A loop tryptophan, near a pocket of aromatic and aliphatic residues and an open strand edge, marked the site studied on a LysR family transcriptional regulator from Staphylococcaceae. Its partner was a 78-residue minibinder. Every structure described here was predicted, and every binding outcome was inferred from those structures without measurement.

The target sequence was: MQEEDYKILAMLNKEQSFTKAAKRLFMSQPLLSYRLKKIEKDFGINIVEKMGNQFKFTPEGEYLVKFSNKVLFEIQNLKSNINELRENLKGNMKLGANTNFAIYTMPELIQQYYQAYTDIYISMTSGWSIEILEQMENNDLDVGILTGDYDWYGQKILLKRDPLTIISKKPISLKHLHQEYRIVYKSHQNFNTYIELENSITKSINDWWNERYDTYARNIFQADKIEICKKFVEKGMGYAIVPKSCILDNDSFYTKDLKFKNGDSITRNTWLLYREEAMNNDIKNFISFCKIYFEIE

The starting binder was: GTVKIRYGNVIIEAKPVGKKLEMRLRREEITEWSYVTIYFETKEEAEEFAEKIKDENEPALDFVIDLYEIVLRFGDDW

Computed backbone of the complex, before any changes:
């Protein structure tokens, strides 16, 4: 098998589509199909099974995908390590985090980490959780921190179940909340008027509301950043719903956590992703520090 | 009633409710659902779409999978 064969297997697993995988690899679908069949012939196995318009990896195919991801990762490490030797760089850790974690949690986490570990350069990128996952899958990051439970080949640690809470400039009455204006956090616009897309957190907020009230919330303003929502709440324009970790020590809000009538909370679940086979002392130290910081056993 | 479909590693649960088709989707290996609602002009259209996605050869199922990818990429990221 050649490096390109490993890339084909990895991309098919990632995209779950021959057409999309071929586009991402800058080849035609017939060429991708031909190369996959050649691998099957060389090993005397079936890698995929047709399932109507889709496909499913066989057990042998799943094994080859796992192996391919390992090989690609080792090739990337080799290139990175050679570059570091040539440039005489100090220790370096590539960290990715979803935007809200990067803004509200990462600064304090990193500040405390650097009090204990001063000999490392951390390069950080932020973005959407799915983009952080993609960068992890492409071996562009050593550690990924994201919201939501995504399918990830390597290891993952649940860092925090961060409850959602109401923030307001004035005392909060759940009895009368339906009479108050809501400043809505929405990081993405609806697709159109005929299709509504929701993640599990947004769905749970709506379920929580509908359990308690017979009317729609009085949405007065919508913003694509939690930071913006907080500023409008500070001006007394209404309340917002944010993860509790987005409330900093110097913020001055009344707060009330969202709980269903059965007592269940709505939580933002934050996961740390890494690769056991890619651990060095710097990554190991950072992960161990996160476990202490988030009180994980 | 509720239509339950497995398409590769994606689990789809769909329920027609009046003029709407309410769906939730996830991969087998993850615990969190993504939610998609399609609004139709008639109840019969919503029910017909729900029947179409049972057929793995129908474009309706491919469209639903494309919406799942959109919600993963462009849904609210808390």
């Amino acid at each position: 098998m050649q490096e390109e064969d490993y890339k084909i297997l990895a991309m098919l697993n990632k995209e779950q589509s021959f057409t999309k995988a071929a586009k991402r690899l800058f080849m035609s679908q017939p060429l991708l199909s031909y190369r996959l069949k050649k691998i099957e012939k060389d090993f005397g196995i079936n890698i995929v099974e047709k399932m109507g318009n889709q496909f499913k990896f066989t057990p042998e195919g799943e094994y080859l995908v796992k192996f391919s991801n390992k090989v690609l990762f080792e090739i990337q490490n080799l290139k990175s390590n050679i570059n570091e030797l040539r440039e005489n760089l100090k220790g370096n850790m590539k960290l990715g985090a979803n935007t809200n974690f990067a803004i509200y949690t990462m600064p304090e986490l990193i500040q405390q980490y650097y009090q204990a570990y001063t000999d490392i350069y951390i390069s950080m990128t932020s973005g959407w959780s799915i983009e952080i996952l993609e960068q992890m899958e492409n071996n562009d990051l050593d550690v990924g921190i994201l919201t939501g439970d995504y399918d990830w080949y390597g290891q993952k640690i649940l860092l925090k179940r961060d409850p959602l809470t109401i923030i307001s400039k004035k005392p909060i009455s759940l009895k009368h909340l339906h009479q108050e204006y809501r400043i809505v956090y929405k990081s993405h616009q609806n697709f159109n008027t005929y299709i509504e897309l929701e993640n599990s957190i947004t769905k749970s907020i709506n379920d929580w509301w509908n359990e308690r009230y017979d009317t729609y919330a009085r949405n007065i303003f919508q913003a694509d950043k939690i930071e913006i929502c907080k500023k409008f709440v500070e001006k007394g324009m209404g309340y917002a719903i944010v993860p509790k970790s987005c409330i900093l020590d110097n913020d001055s809000f009344y707060t009330k956590d969202l709980k269903f009538k059965n007592g269940d909370s709505i939580t933002r679940n934050t996961w740390l992703l890494y690769r056991e086979e890619a651990m060095n002392n710097d990554i190991k130290n950072f992960i161990s520090f996160c476990k202490i910081y988030f009180e994980i056993e | 009633g509720t239509v339950k479909i497995r398409y590769g590693n994606v689990i789809i649960e769909a329920k027609p409710v009046g003029k709407k088709l309410e769906m939730r989707l996830r991969r087998e290996e993850i615990t969190e659902w993504s939610y998609v609602t399609i609004y139709f002009e008639t109840k019969e259209e919503a029910e017909e779409f729900a029947e179409k996605i049972k057929d793995e050869n129908e474009p309706a199922l491919d469209f639903v999978i494309d919406l799942y990818e959109i919600v993963l990429r462009f849904g609210d990221d808390w």

Each variant carried replacements in the best binder then available, called the parent sequence.

The replacement D77P altered a binder tail residue that lay against target W128 and hydrogen-bonded to S129, while its backbone bonded to N100, Y185 and S187. Introducing it sharply decreased predicted affinity, and the variant could not be placed reliably on the target. Proline lacks both a polar side chain and a backbone NH, and its ring restricts the chain, which probably disrupted this polar network.

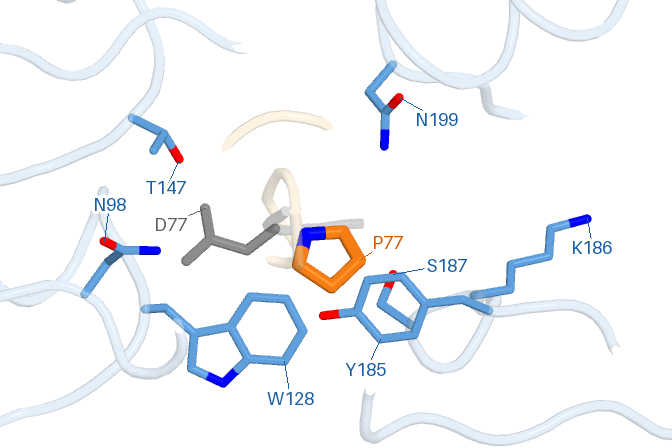
D77P is shown near target W128, Y185 and S187, with the old side chain gray, the new one orange and target residues blue. In every panel, a dashed line is a polar contact in that particular model; the text follows the consensus of the predictions, so the two can differ.

D76N changed the neighboring aspartate, which hydrogen-bonded to target S187, H188, N199 and T202. This variant was predicted to be a better binder and became the parent sequence. The asparagine gave up the bonds to H188 and T202 but reached the backbone of target Y185, while the backbones of binder R73 and G75 took up H188. A neutral amide may have been easier to bury here than a carboxylate.

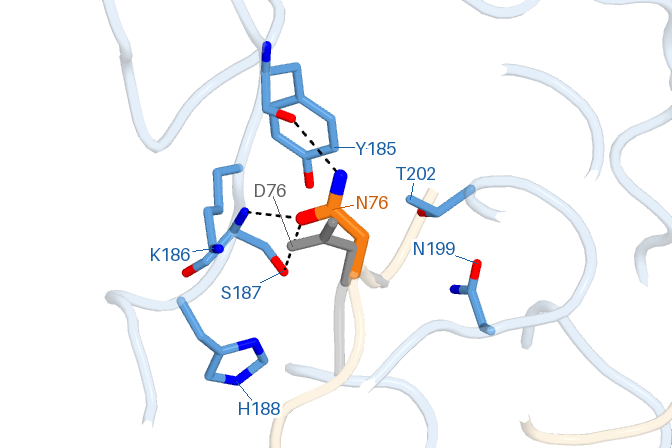
D76N is shown with target Y185, S187, H188 and N199.

T31W and Y39W were made together. Binder T31 had hydrogen-bonded to target D149, while Y39 paired backbones with target Y194 and bonded to E196. With both tryptophans introduced, modelled binding loosened. W39 preserved the pairing but lost the E196 bond, and W31 only grazed D149. Each position had lost a hydroxyl suited to an acidic partner, although neither could be blamed separately.

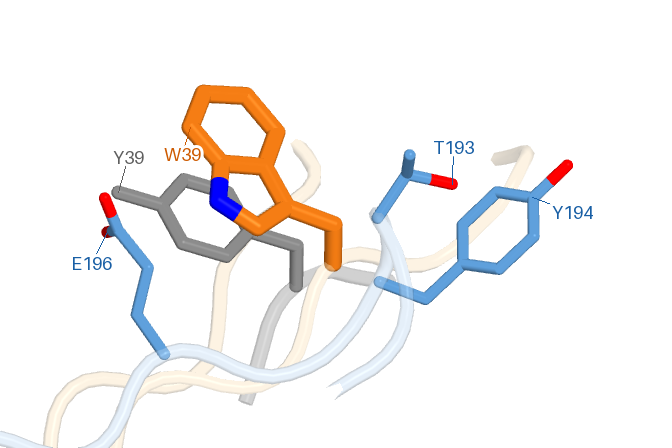
Y39W is shown with target T193, Y194 and E196.

Another variant combined W33N, Y35M, D66Q and I70V. Binder Y35 had paired with the backbone of target E198 and rested on S200 and K203, while I70 covered target F191 and L197. W33 made only glancing contact, and D66 had no lasting partner. Under these replacements, predicted affinity fell steeply, and no dependable complex emerged. Smaller side chains at 35 and 70 may have removed useful packing, but the individual effects were unresolved.

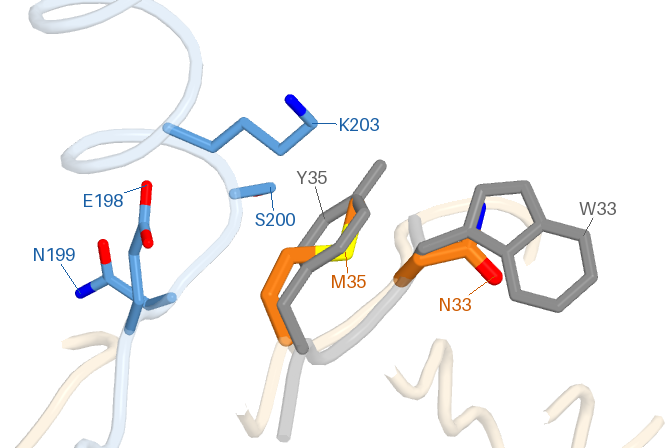
Y35M and W33N are shown with target E198, N199, S200 and K203.

E32Y and N76Y affected separate loops. Binder E32 had lain against target G148 and bonded to the D149 backbone, while N76 bonded to target Y185, S187 and N199. Introducing the pair greatly decreased computed affinity and left the binder's placement uncertain. Either aromatic ring might have been too bulky for its polar surroundings.

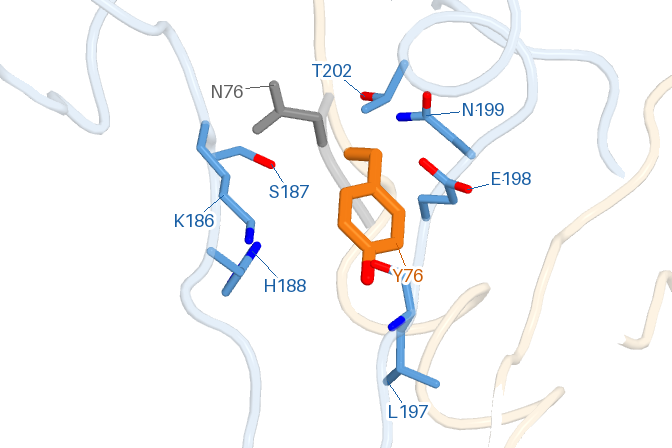
N76Y is shown with target K186, S187, H188 and N199.

Y7L replaced a tyrosine in the binder's first strand that just brushed target Q54. The variant was predicted to be about as good a binder as the parent sequence, which was retained. Leucine found no consistent partner, suggesting that this peripheral contact had contributed little.

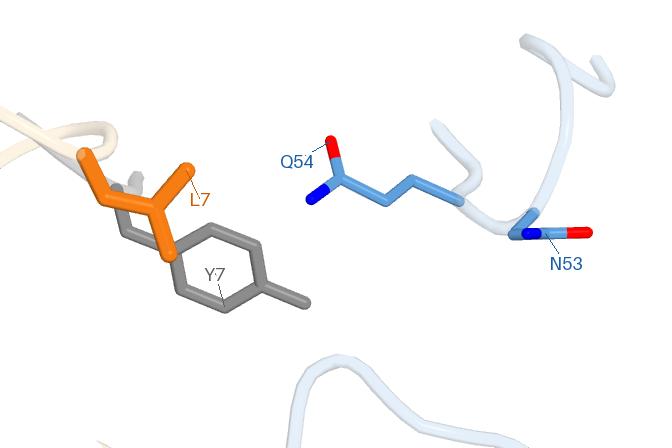
Y7L is shown with target N53 and Q54.

E32Y was then made alone, removing the glutamate that met target G148 and D149. With this tyrosine introduced, predicted binding became far looser, and no reliable arrangement was found. The target loop apparently suited a flexible carboxylate able to accept a backbone hydrogen bond. E32Y was thus sufficient to account for the earlier paired loss, leaving the effect of N76Y unknown.

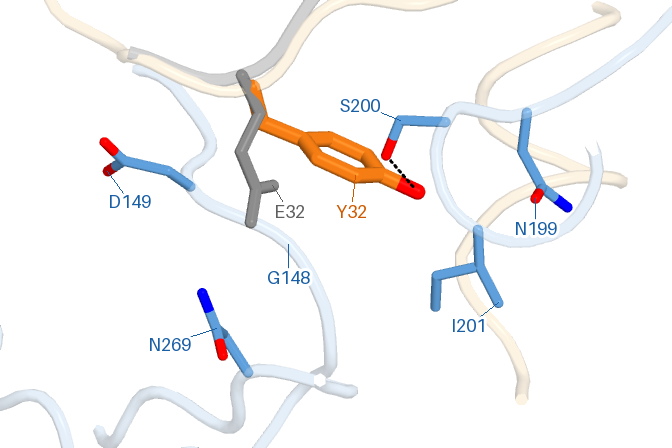
E32Y is shown with target G148, D149 and N269.

L67G removed a side chain in the binder's second helix that rested on target I195. Under this replacement, expected affinity dropped sharply, and the complex could not be modelled with confidence. Glycine offers no side chain for hydrophobic packing and tends to destabilize helices, so both the contact and its support probably suffered.

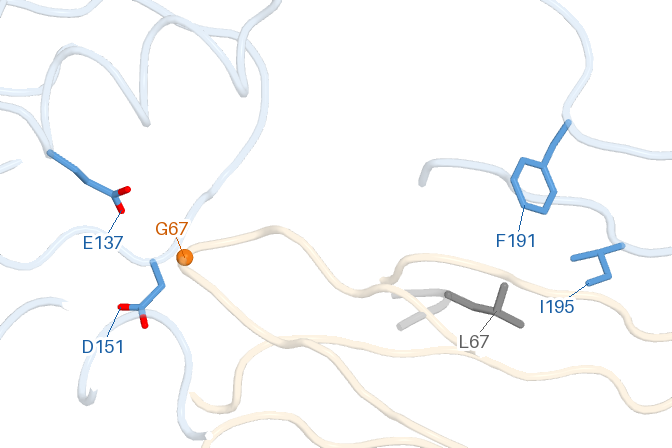
L67G is shown laid onto the parent's pose, with target F191 and I195.

Y35K changed the strand tyrosine that paired with target E198 and lay across S200 and K203. Introducing lysine greatly decreased predicted affinity, leaving no well-defined binding mode. The nearby E198 carboxylate evidently did not compensate, perhaps because the ring's broad surface was lost and a positive charge was placed near K203.

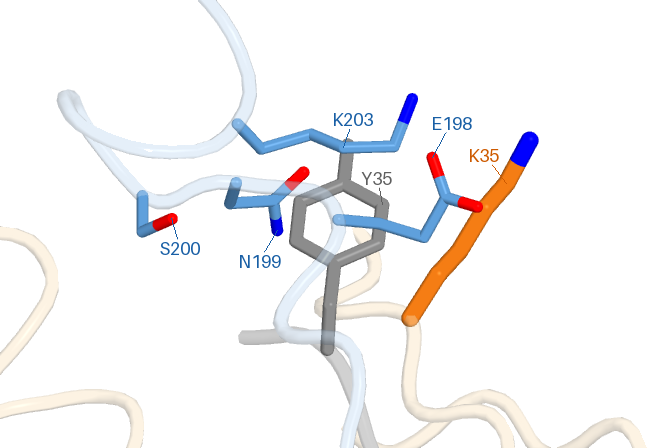
Y35K is shown with target E198, S200 and K203.

R73Q replaced a helix arginine that formed a salt bridge with target E134 and a backbone hydrogen bond to H188. The variant was modelled as a worse binder than the parent sequence. Glutamine merely leaned on target I130. Loss of the charge pair was a likely cause, which a new salt bridge between binder E69 and target K20 did not offset.

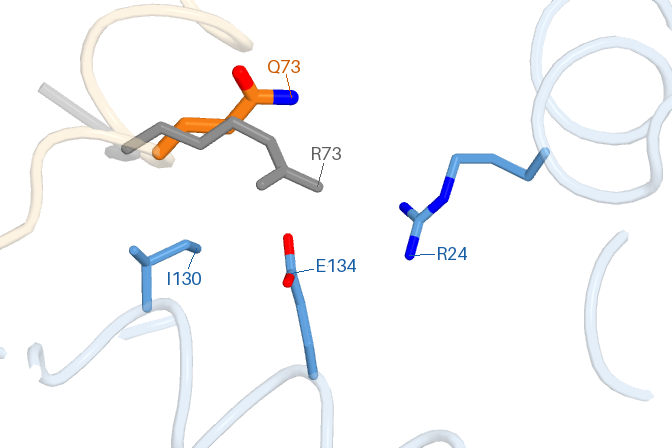
R73Q is shown with target R24, I130 and E134.

Y35E and T37R altered binder residues whose backbones paired with target E198 and E196, respectively. When both were introduced, computed binding loosened severely, and no credible complex remained. Since both charged replacements at 35 had accompanied large losses, removal of the ring seemed a better explanation than the sign of the charge. The contribution of T37R was not isolated.

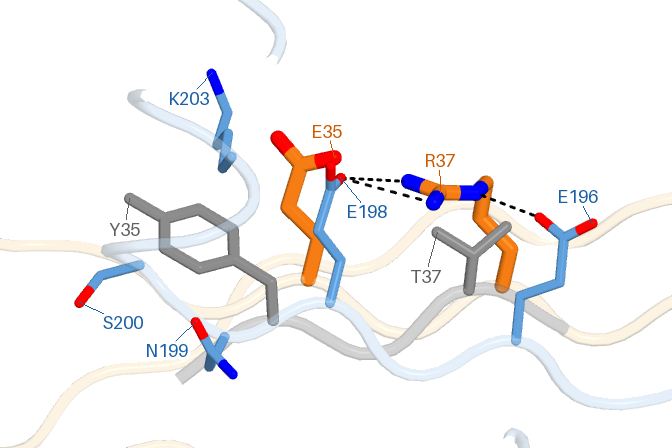
Y35E and T37R are shown with target E196, E198 and K203.

V36Y enlarged the intervening strand residue, which sat against target L197. Under this replacement, predicted affinity went far down, and the binder had no assured position. A compact, beta-branched valine suits a strand, and tyrosine probably overfilled the space beside L197.

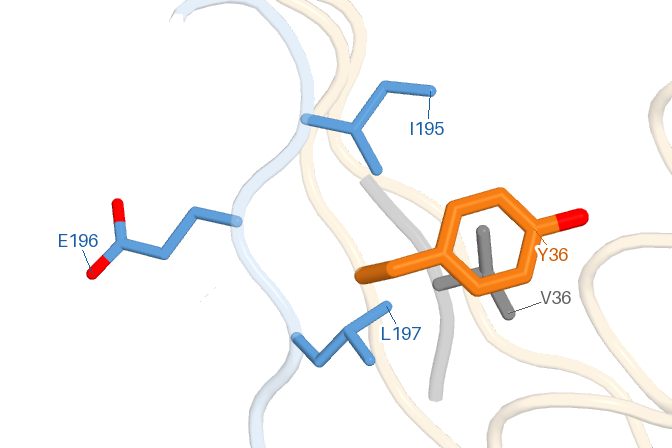
V36Y is shown with target I195, E196 and L197.

I30T and G75V came together. Binder I30 had contacted target D149, Y150 and D151, and the G75 backbone had bonded to target H188. Introducing them increased predicted affinity, and both entered the parent sequence. T30 kept the same neighbors, V75 settled against target E198 and N199, and binder N9 gained a hydrogen bond to D151. A more polar residue beside the acidic loop, added packing at the helix end, or both could have helped.

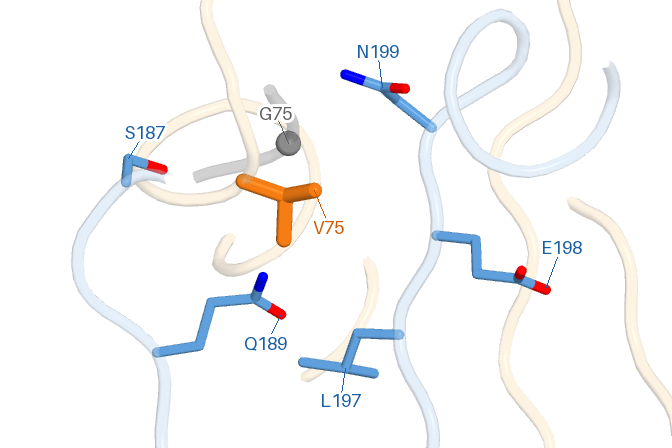
G75V is shown with target L197, E198 and N199.

E29N neutralized a loop residue that lightly touched target D151 and K156. This variant was predicted to be a better binder than the parent sequence and was carried forward. Asparagine made the same faint contacts, while binder E69 gained a salt bridge with target R24. Less negative charge near the acidic loop may have helped, but the local contacts did not explain the gain.

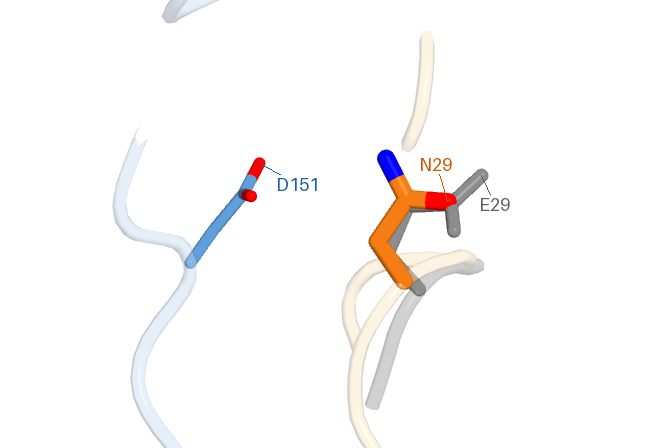
E29N is shown with target D151.

V71S replaced a helix valine lying against target L197 and N199. With serine introduced, modelled binding was looser. S71 still touched L197 but lost N199, and binder I70 also lost contact with L197. A small polar side chain probably covered this hydrophobic patch less effectively.

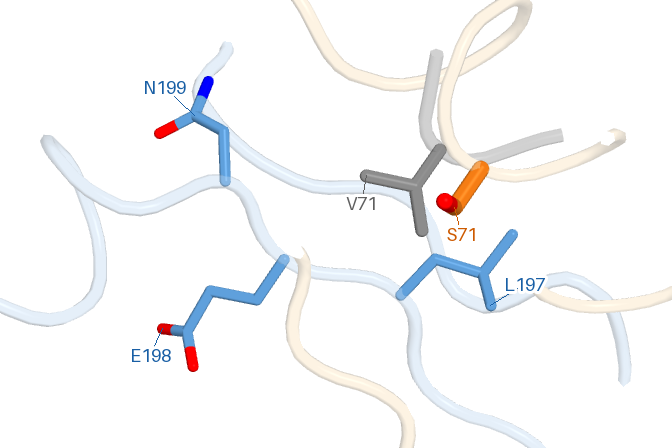
V71S is shown with target L197, E198 and N199.

S34K lengthened a strand residue that scarcely reached target E198. Under this replacement, computed affinity fell steeply. Lysine likewise only skimmed E198, while contacts disappeared elsewhere: binder R27 with target E15, binder W33 with target S200, and binder I70 with target L197. The longer chain may have shifted the binder, although its own contacts revealed no cause.

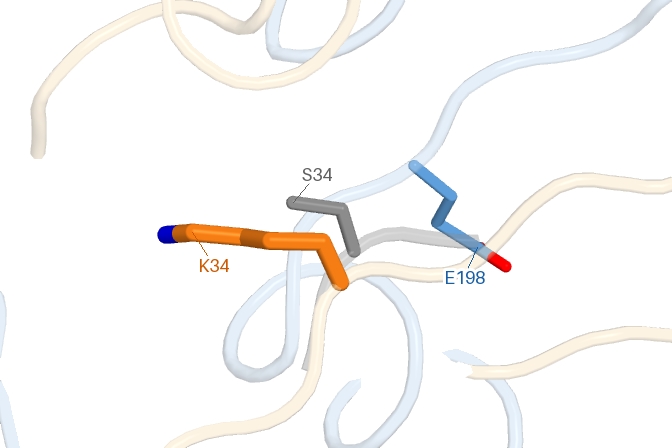
S34K is shown with target E198.

R27N, E41D, I70Y and D77E were combined in one variant. Binder R27 had formed a salt bridge with target E15 and touched D151, but lay near the positive K20 and R24. Binder E41 had grazed target Y194, I70 had covered target F191 and L197, and D77 had bonded to target N98, N100, S129, T147 and Y185. Introducing the set increased predicted affinity, and it was kept.

In this variant, binder N27 hydrogen-bonded to D151, D41 had no persistent partner, and Y70 rested on L197. E77 retained target N98, W128, S129 and Y185, and binder E32 gained a salt bridge with target R268. Relief of charge repulsion at 27 was a plausible benefit, but no single replacement could be credited.

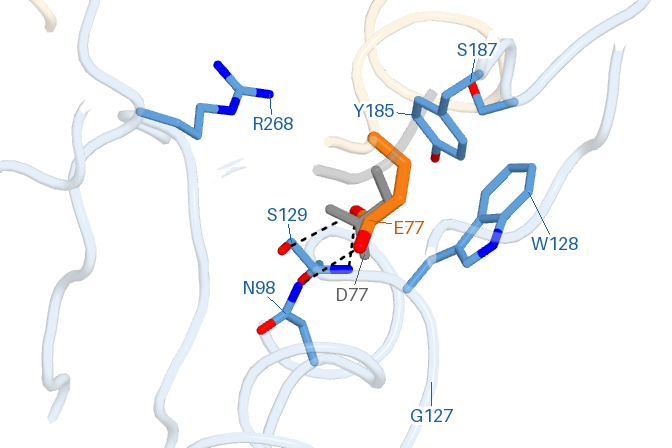
D77E is shown with target N98, W128, S129 and Y185.

That variant was the best overall, with a confidently modelled interface and far better predicted binding than the starting design. It carried R27N, E29N, I30T, E41D, I70Y, G75V, D76N and D77E.

Its sequence was: GTVKIRYGNVIIEAKPVGKKLEMRLRNENTTEWSYVTIYFDTKEEAEEFAEKIKDENEPALDFVIDLYEYVLRFVNEW

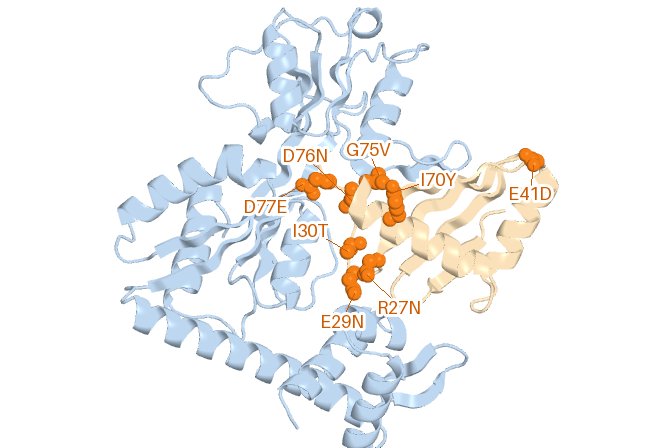
The whole final complex is shown with the target pale blue, the binder pale orange and side chains that differ from the start as orange spheres.

The predictions favored a binder that paired its backbone at 35, 37 and 39 with target E198, E196 and Y194, keeping tyrosine at 35 and a compact valine at 36. Alongside, binder F63, L67, Y70 and V71 provided hydrophobic cover for target I195 and L197, and R73 supplied a positive partner for target E134. The acidic target loop from D149 to D151 was best met by neutral polar residues at binder 27, 29, 30 and 31, with glutamate at 32.

At the binder's end, the favored design had valine at 75, an amide at 76 and a carboxylate at 77 facing target S129. Binder W78, never varied, occupied the pocket lined by target Y185, I201, I205 and P243. The predictions disfavored proline at 77, glycine at 67, serine at 71, loss of the charge at 73, tyrosine at 32 or 36, and lysine at 34 or 35.